# Antibody binding to an ArsR-type helix-turn-helix protein

The target is a bacterial HTH arsR-type domain-containing protein. The site spans several helices, a loop carrying two glutamates, and neighbouring strands.

Target sequence: MSTPQPEEIQQVTQMFKMLSDPTRLKILLSLQEGERNVTSIAGEVHMEQSAVSHQLKLLKDNRIIKSERQGKTILYSLDDKHVVDILQKTFEHIHHR

Starting antibody Fv: VH: EVKLLESGPGLVQPSQTLSLTCTVSGFPPFGLSASWVRQPPGKGLEWIAAILVLGDEDYNSALKSRLSINRDTSKSQVFLKMNSLQTEDTAIYFCTRRGRETNGDYWGPGTMVTVSS VL: DIQMTQSPPSLSASLGDKVTITCQASQDIGDQLAWYQQKPGKAPRQLIRYASILVLGTPSRFSGSGSGRDFSFSISNVASEDIASYYCLQDLSGWTFGAGTKLEIK

Structure prediction before any mutation:
Amino acid sequence: MSTPQPEEIQQVTQMFKMLSDPTRLKILLSLQEGERNVTSIAGEVHMEQSAVSHQLKLLKDNRIIKSERQGKTILYSLDDKHVVDILQKTFEHIHHR
Amino acid sequence: EVKLLESGPGLVQPSQTLSLTCTVSGFPPFGLSASWVRQPPGKGLEWIAAILVLGDEDYNSALKSRLSINRDTSKSQVFLKMNSLQTEDTAIYFCTRRGRETNGDYWGPGTMVTVSS
Amino acid sequence: DIQMTQSPPSLSASLGDKVTITCQASQDIGDQLAWYQQKPGKAPRQLIRYASILVLGTPSRFSGSGSGRDFSFSISNVASEDIASYYCLQDLSGWTFGAGTKLEIK
Repeated sequence: MSTPQPEEIQQVTQMFKMLSDPTRLKILLSLQEGERNVTSIAGEVHMEQSAVSHQLKLLKDNRIIKSERQGKTILYSLDDKHVVDILQKTFEHIHHR
Repeated sequence: EVKLLESGPGLVQPSQTLSLTCTVSGFPPFGLSASWVRQPPGKGLEWIAAILVLGDEDYNSALKSRLSINRDTSKSQVFLKMNSLQTEDTAIYFCTRRGRETNGDYWGPGTMVTVSS
Repeated sequence: DIQMTQSPPSLSASLGDKVTITCQASQDIGDQLAWYQQKPGKAPRQLIRYASILVLGTPSRFSGSGSGRDFSFSISNVASEDIASYYCLQDLSGWTFGAGTKLEIK
């Protein structure tokens, strides 16, 4: 078992900070079902597009999500399988009684 | 691989309540969203209701007074209830949900509901 | 509520033709429009999302364009397997399908 480096501790801490916001969590749940553009995310979570766009920038800057341009739109998705697994395990934990 | 399967009563009488179940497999149910769409024989597609990622409900305004949509995330199921059935409610009922990947959205095969005496 | 006006209600085409179907939204829906194909007895299949992006597996002879309120869908080089009904869908606010266009091959 290797000891985490100081920058890894900071990265993990920042990831949990990003996940601790209800608005960002709603967006991440929408993206768990598949890739979406900002308008689609806003509709799914009942939020204004500008608010969603701001949160997407924060999530992308922190490597929680990624984006890809397709045609005239940008599609967002969870950065990788591990982000998906973290969300799933967290909800499994909550449902465990 | 995500799959959807509708189940329902087949034949119901007018004035009764329709209960439909959509069972989703192949993806964990956390944040499960789905829509119900119906199609009367020989006619077009009509959206009925949706349950959104966080459980918010959205209904076709013309049908809203007769509808409720619910889900049980632990069973990966979405339920549609429609009260006061009439013969005009005879249709194939589909459930559908947004696609995770490249093949667009997912649709069940549909279940036929006939409202007749 | 957002209304979707789809035209024409039916088309008859020869193999190899180009056909075009249109949808007009009652208000600006940006790019929140999809196109569906439905063969008799089958569930609808999404061909295009975000007005112009082909879903994987959609043949390149299918195309979509438009934004805002006016949208079009085209099939170039129509083939016999394209016999189906076609629907637009807005999903910006609730869902609204167009009335559909039935494509027949002569």

All structures and binding outcomes here are predicted, not measured. Antibody residues carry H: or L: for the heavy or light chain, and target residues have no prefix. Numbering is sequential along each chain.

## The CDR-H3 side of the interface

The first design combines H:D56L, H:R97D, L:Y50F and L:L92D. At the start, H:D56 lies against H46, H:R97 forms a salt bridge with E33, and L:L92 grazes T39. L:Y50 hydrogen-bonds to the N37 backbone and contacts N37, S40 and L75. Predicted affinity is sharply lowered, and no reliable pose emerges. An acid facing E33 and the missing tyrosine hydroxyl are plausible causes, though neither is isolated.

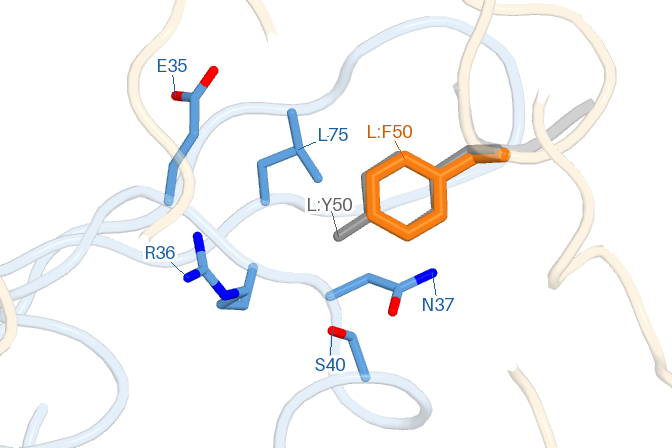
L:Y50F laid onto the earlier pose near N37, S40 and L75, with the old side chain gray, the new one orange and target residues blue. Dashes in these pictures mark polar contacts in a single prediction; the text goes by what most predictions agree on, which may be fewer bonds.

H:R97K alone replaces the arginine paired with E33. Predicted affinity is essentially unchanged, and the starting design stays. Lysine keeps the salt bridge, although H:V53 loses contact with S30. Either positive side chain seems able to serve this glutamate.

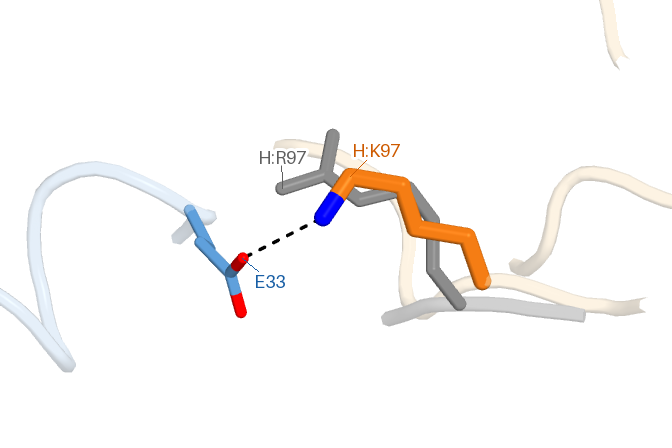
H:R97K beside target E33.

H:N103P changes a CDR-H3 residue with no stable target contact. The design is predicted to outperform the start and becomes the best design so far. Proline makes no stable contact either, but H:F30 gains Q32 and L87, and H:V53 gains E33. The H:S33 backbone bond to E33, the H:V53 contact with S30 and the H:R98 salt bridge to E44 disappear. Proline restricts the backbone, so it may favor a useful loop shape.

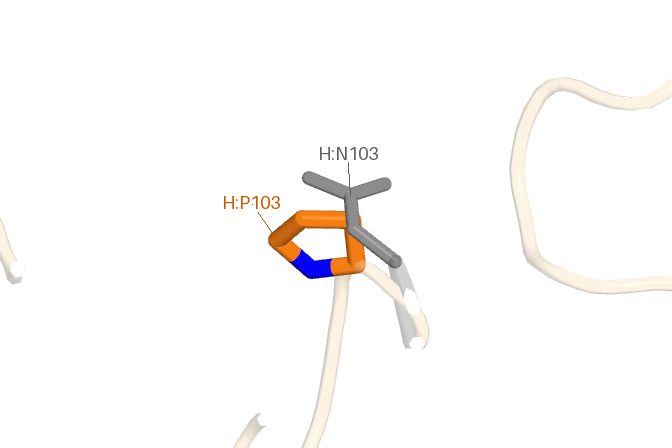
H:N103P, with no target residue close enough to draw.

With that proline in place, H:R97N removes the charge that pairs with E33. Modelled affinity is lowered, so arginine stays. Asparagine finds no steady partner, and H:F30 loses Q32, L87 and Q88, although L:Q32 and L:Y50 gain hydrogen bonds to S40. Alongside the lysine result, this suggests that the position needs a long, positive side chain.

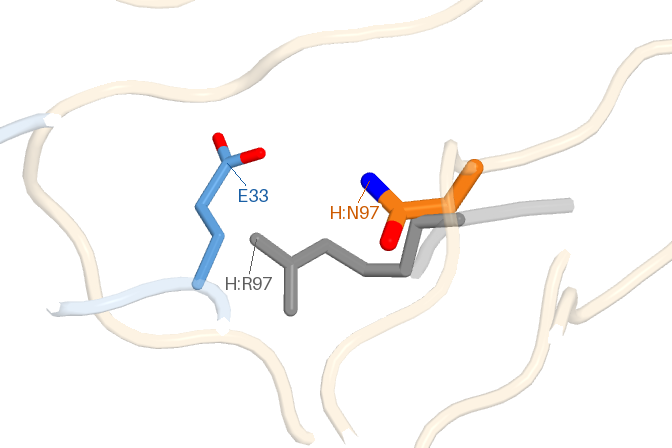
H:R97N with target E33.

## The light chain and the surface around N37

L:G30Q adds a side chain in CDR-L1, where glycine has no lasting target contact. Predicted affinity improves, and the mutation is carried forward. Glutamine hydrogen-bonds to T39 and Q49. Its length and amide group probably let it use polar partners that glycine cannot reach.

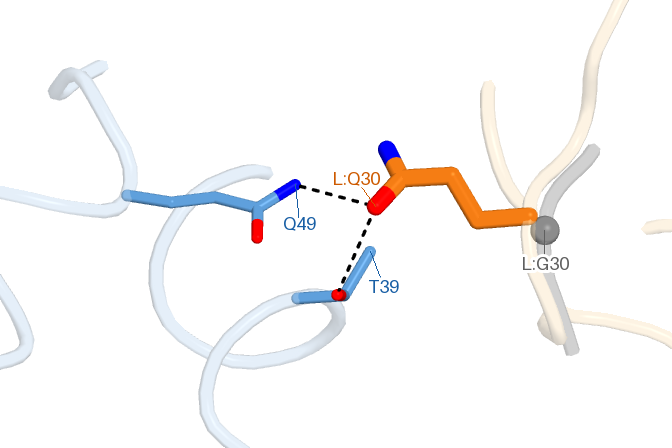
L:G30Q with target T39 and Q49.

L:Q32E alters a glutamine that hydrogen-bonds to N37 and rests against T39 and S40. This design is predicted to fall far below the best design so far, and it has no dependable pose. Glutamate is similar in shape, but carries a negative charge and lacks the amide's hydrogen-bond donor. Either difference could be costly against this neutral, polar patch.

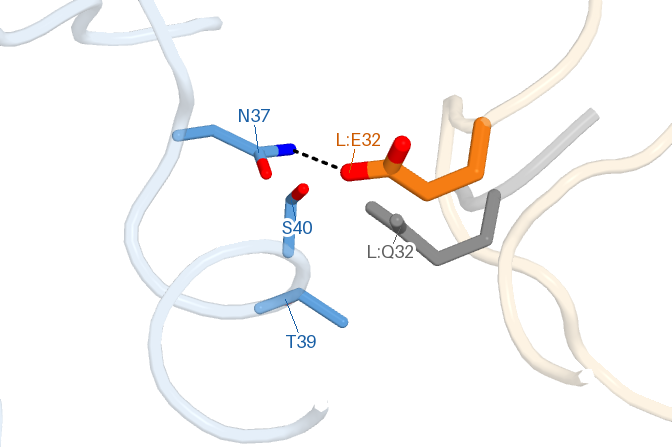
L:Q32E with target N37, T39 and S40.

The next design combines H:F27W, H:L32H, H:R97K and L:Y50R. Beforehand, H:F27 has no steady contact, H:L32 grazes E33, H:R97 pairs with E33, and L:Y50 touches N37, S40 and L75. Computed affinity is greatly reduced.

H:W27 now contacts E33, H:H32 only grazes it, and H:K97 keeps the salt bridge. L:R50 pairs with E35 and touches Q70 and L75, giving up the bond to the N37 backbone. L:Q30 and L:D31 also lose their hydrogen bonds. Disruption of this light-chain network may explain the drop, but no single mutation can be blamed.

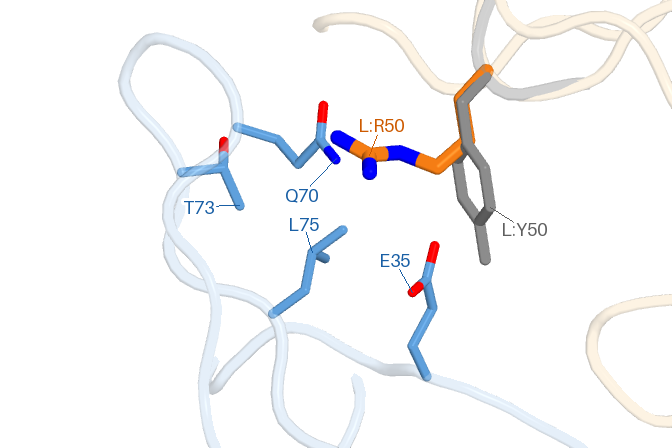
L:Y50R near E35, Q70, T73 and L75, with the old binder laid onto the new pose.

## CDR-H2 and CDR-L1

H:L52G removes a CDR-H2 side chain that rests against E44. The design is predicted to roughly match the best design so far and is not adopted. Glycine only brushes E44, while H:D56 loses its hydrogen bond to H46 and sits near the like charge of E44. The leucine contact appears to contribute little, perhaps because a hydrocarbon offers a carboxylate no polar partner.

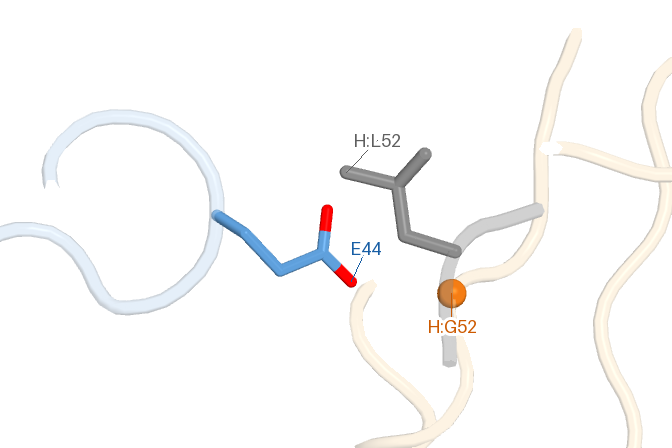
H:L52G beside target E44.

L:I29V shortens a CDR-L1 residue that has no stable target contact. Expected affinity is neither clearly raised nor lowered, and isoleucine stays. Valine also makes no stable contact, and the loop probably accommodates either branched hydrophobic residue.

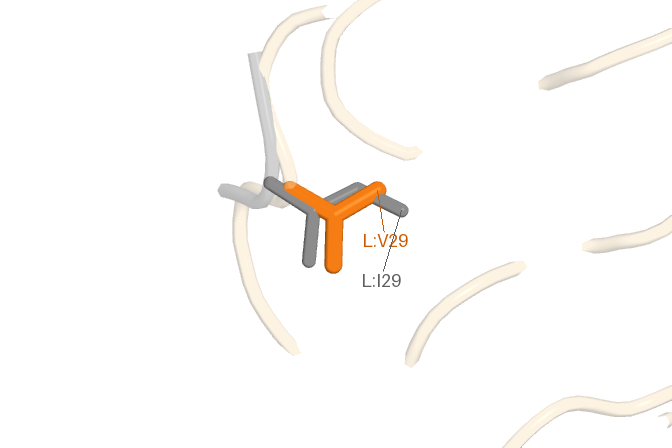
L:I29V, with no target residue within drawing range.

H:L54F enlarges a CDR-H2 leucine nestled against K26, L29 and V45. Predicted affinity is reduced. Phenylalanine keeps K26 and L29 but loses V45, and neighbouring H:V53 loses L29 and E33. The rigid ring seems to fit these helices less well than the smaller, branched leucine.

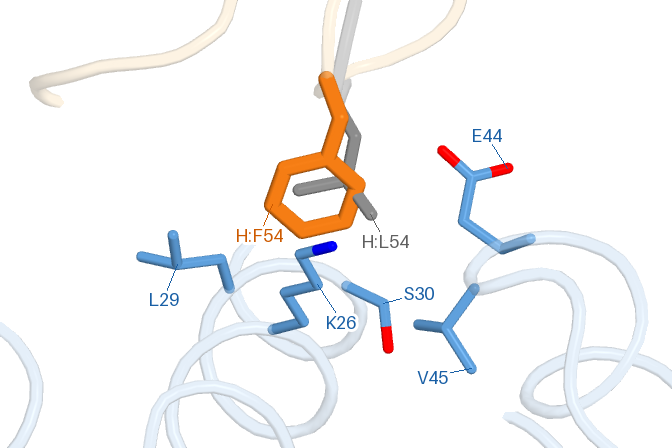
H:L54F among target K26, L29, S30, E44 and V45.

## The target loop from E33 to N37 and its flanks

H:F27Y, H:R100N, L:Q30Y and L:I53Q come together. H:F27 has no steady contact, while H:R100 lies against E33 and shares a backbone-to-backbone hydrogen bond with it. L:Q30 bonds to T39 and Q49, and L:I53 touches Q70. The design is predicted to underperform the best design so far by a wide margin.

H:Y27 bonds to the Q32 backbone and touches E33, and L:Q53 bonds to Q70. However, H:N100 only skims E33 and G34, and L:Y30 rests on T39 without the glutamine's bonds. The lost interactions may outweigh the new ones, though their effects cannot be separated.

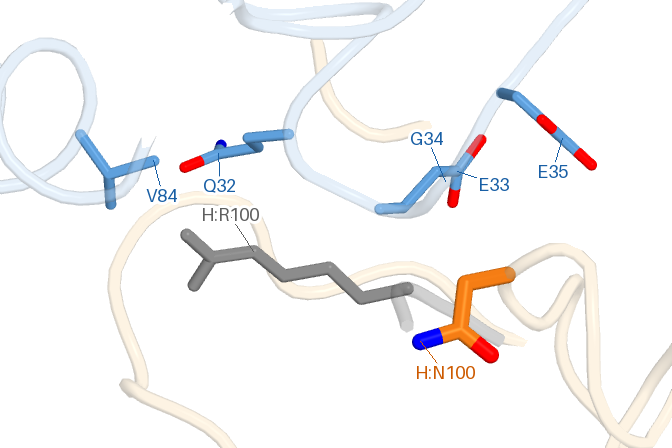
H:R100N with target Q32, E33, G34 and E35.

Another design combines H:R98Y, H:G104A, L:Q30N and L:G94L. H:R98 sits against the similarly charged R36, L:Q30 bonds to T39 and Q49, and neither glycine has a lasting contact. Modelled affinity is sharply lowered, with no trustworthy pose to inspect. Asparagine may be too short to keep the glutamine's bonds, or replacing a glycine may strain a loop, but the cause is unresolved.

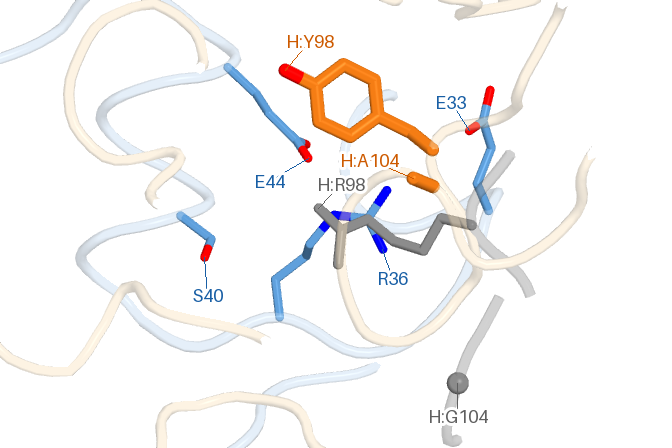
H:R98Y and H:G104A with target E33, R36, S40 and E44.

H:G31S changes a CDR-H1 glycine that grazes Q32 and E33. Predicted affinity is about unchanged, and glycine stays. Serine only brushes L29 and Q32, suggesting that a small side chain fits here but adds little.

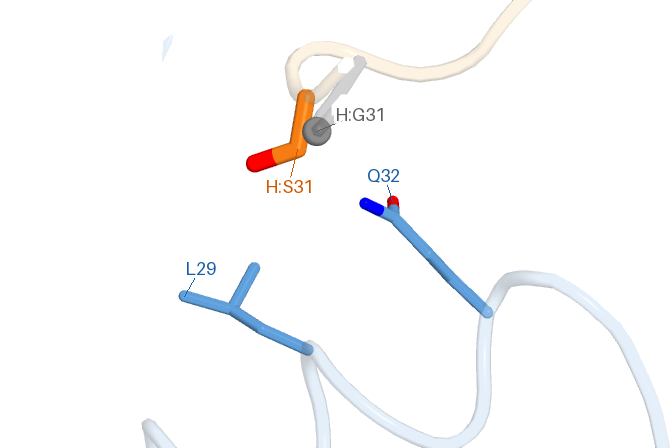
H:G31S near target L29 and Q32.

H:F30W, H:G31N, H:L52D and L:D31P span both flanks. H:F30 makes a backbone hydrogen bond to Q32 and touches F91, while H:G31 grazes Q32 and E33. H:L52 rests against E44, and L:D31 bonds to N37. The design is predicted to trail the best design so far by a long way.

H:W30 contacts L29, Q32, Q88 and F91 but lacks the backbone bond, and H:N31 touches Q32. H:D52 hardly reaches E44, L:P31 loses the bond to N37, and L:Q30 loses its bond to Q49. A weakened light-chain network and an acid near E44 are both possible causes.

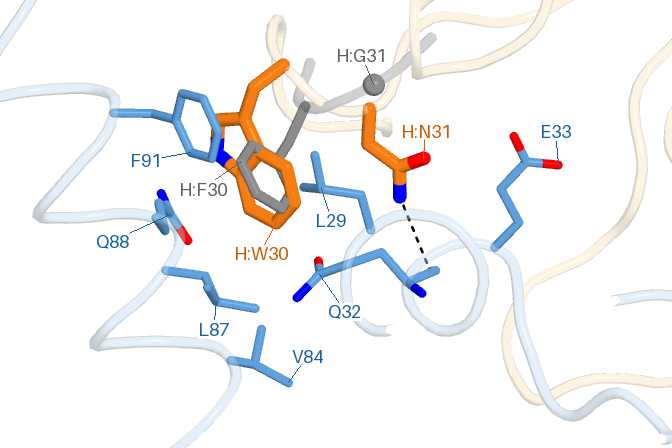
H:F30W and H:G31N with target L29, Q32, L87, Q88 and F91.

H:D105Y replaces a CDR-H3 aspartate with no stable target contact. Predicted affinity is raised, and the mutation is carried forward. Tyrosine has no stable contact either, although H:R98 gains a hydrogen bond to S40. The contacts explain little here, and an indirect effect on loop shape or charge is possible.

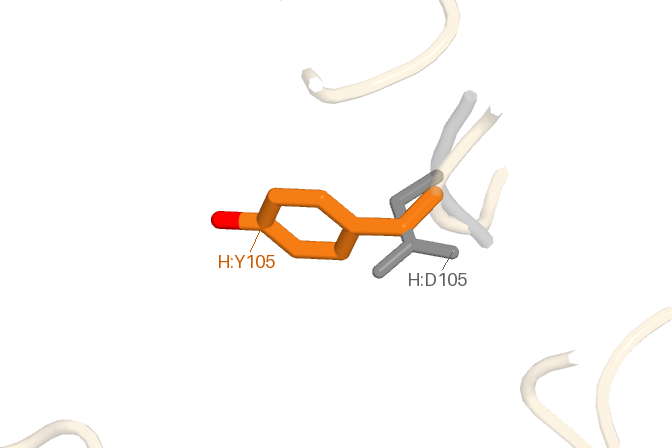
H:D105Y, with no target residue near enough to show.

On that background come H:L52N, H:R97K, H:R98Y and H:G104A. H:L52 touches E44, H:R97 pairs with E33, H:R98 lies against R36 and bonds to S40, and H:G104 has no steady contact. Predicted affinity improves, and all four mutations are kept.

H:N52 bonds to the E44 backbone as H:V53 loses its own bond to E44. H:K97 preserves the salt bridge, and H:A104 makes no steady contact. H:Y98 lies along E33, G34, E35 and R36 and bonds to the E35 backbone, while H:R100 gains a bond to the Q32 backbone. Replacing a positive charge beside R36 with a broad ring plausibly helps, but the gain belongs to the set. H:R98Y and H:G104A also occur in the much poorer design with L:Q30N and L:G94L, so the accompanying mutations appear to matter.

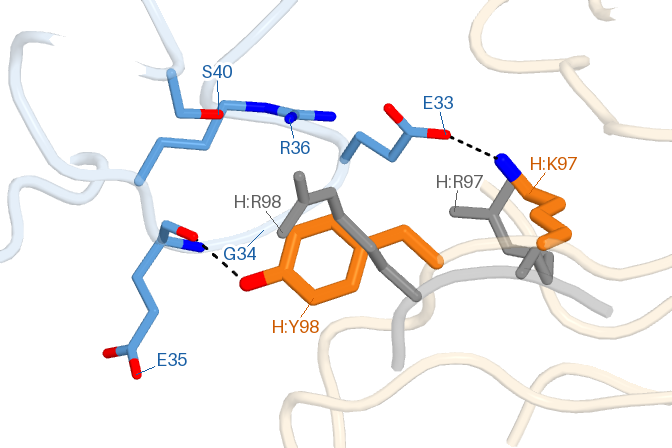
H:R98Y and H:R97K with target E33, G34, E35, R36 and S40.

## The whole interface

The best design overall carries H:L52N, H:R97K, H:R98Y, H:N103P, H:G104A, H:D105Y and L:G30Q. It is predicted to bind far better than the start, with a confidently modelled interface.

Final sequence: VH: EVKLLESGPGLVQPSQTLSLTCTVSGFPPFGLSASWVRQPPGKGLEWIAAINVLGDEDYNSALKSRLSINRDTSKSQVFLKMNSLQTEDTAIYFCTKYGRETPAYYWGPGTMVTVSS VL: DIQMTQSPPSLSASLGDKVTITCQASQDIQDQLAWYQQKPGKAPRQLIRYASILVLGTPSRFSGSGSGRDFSFSISNVASEDIASYYCLQDLSGWTFGAGTKLEIK

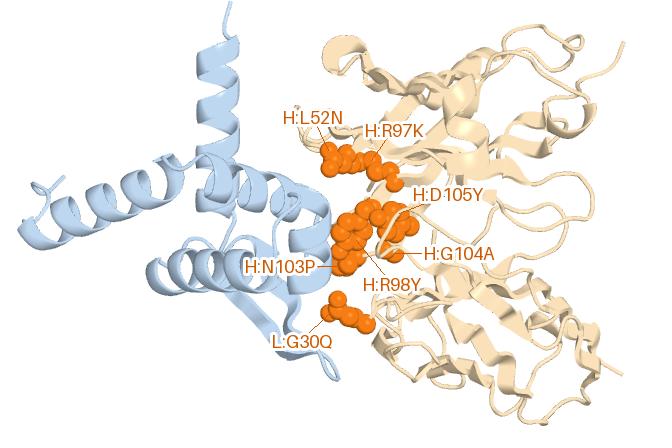
The final complex, with the target pale blue, the binder pale orange and side chains that differ from the start as orange spheres.

At the centre of the site, the predictions favor arginine or lysine at H:97 to pair with E33, supported by H:S33 and H:R100. They also favor H:P103, which touches E35 in the final complex, and H:Y105, which probably acts indirectly. H:Y98 along the target loop and H:N52 at the E44 backbone are supported only as part of a combination.

On one flank, the favored design offers hydrophobic side chains, with H:F30 against L29, L87 and F91, and H:L54 against K26, L29 and V45. On the other it offers hydrogen bonds, from L:Q30 to T39 and Q49, and from L:D31, L:Q32 and L:Y50 to N37. Framework residue L:R49 adds a salt bridge to E35.

The predictions argue against a short neutral residue at H:97, a bulky ring at H:54 and an acid at L:32. They also disfavor combinations that break the light chain's hydrogen bonds to N37, T39 and Q49, even when new contacts form elsewhere.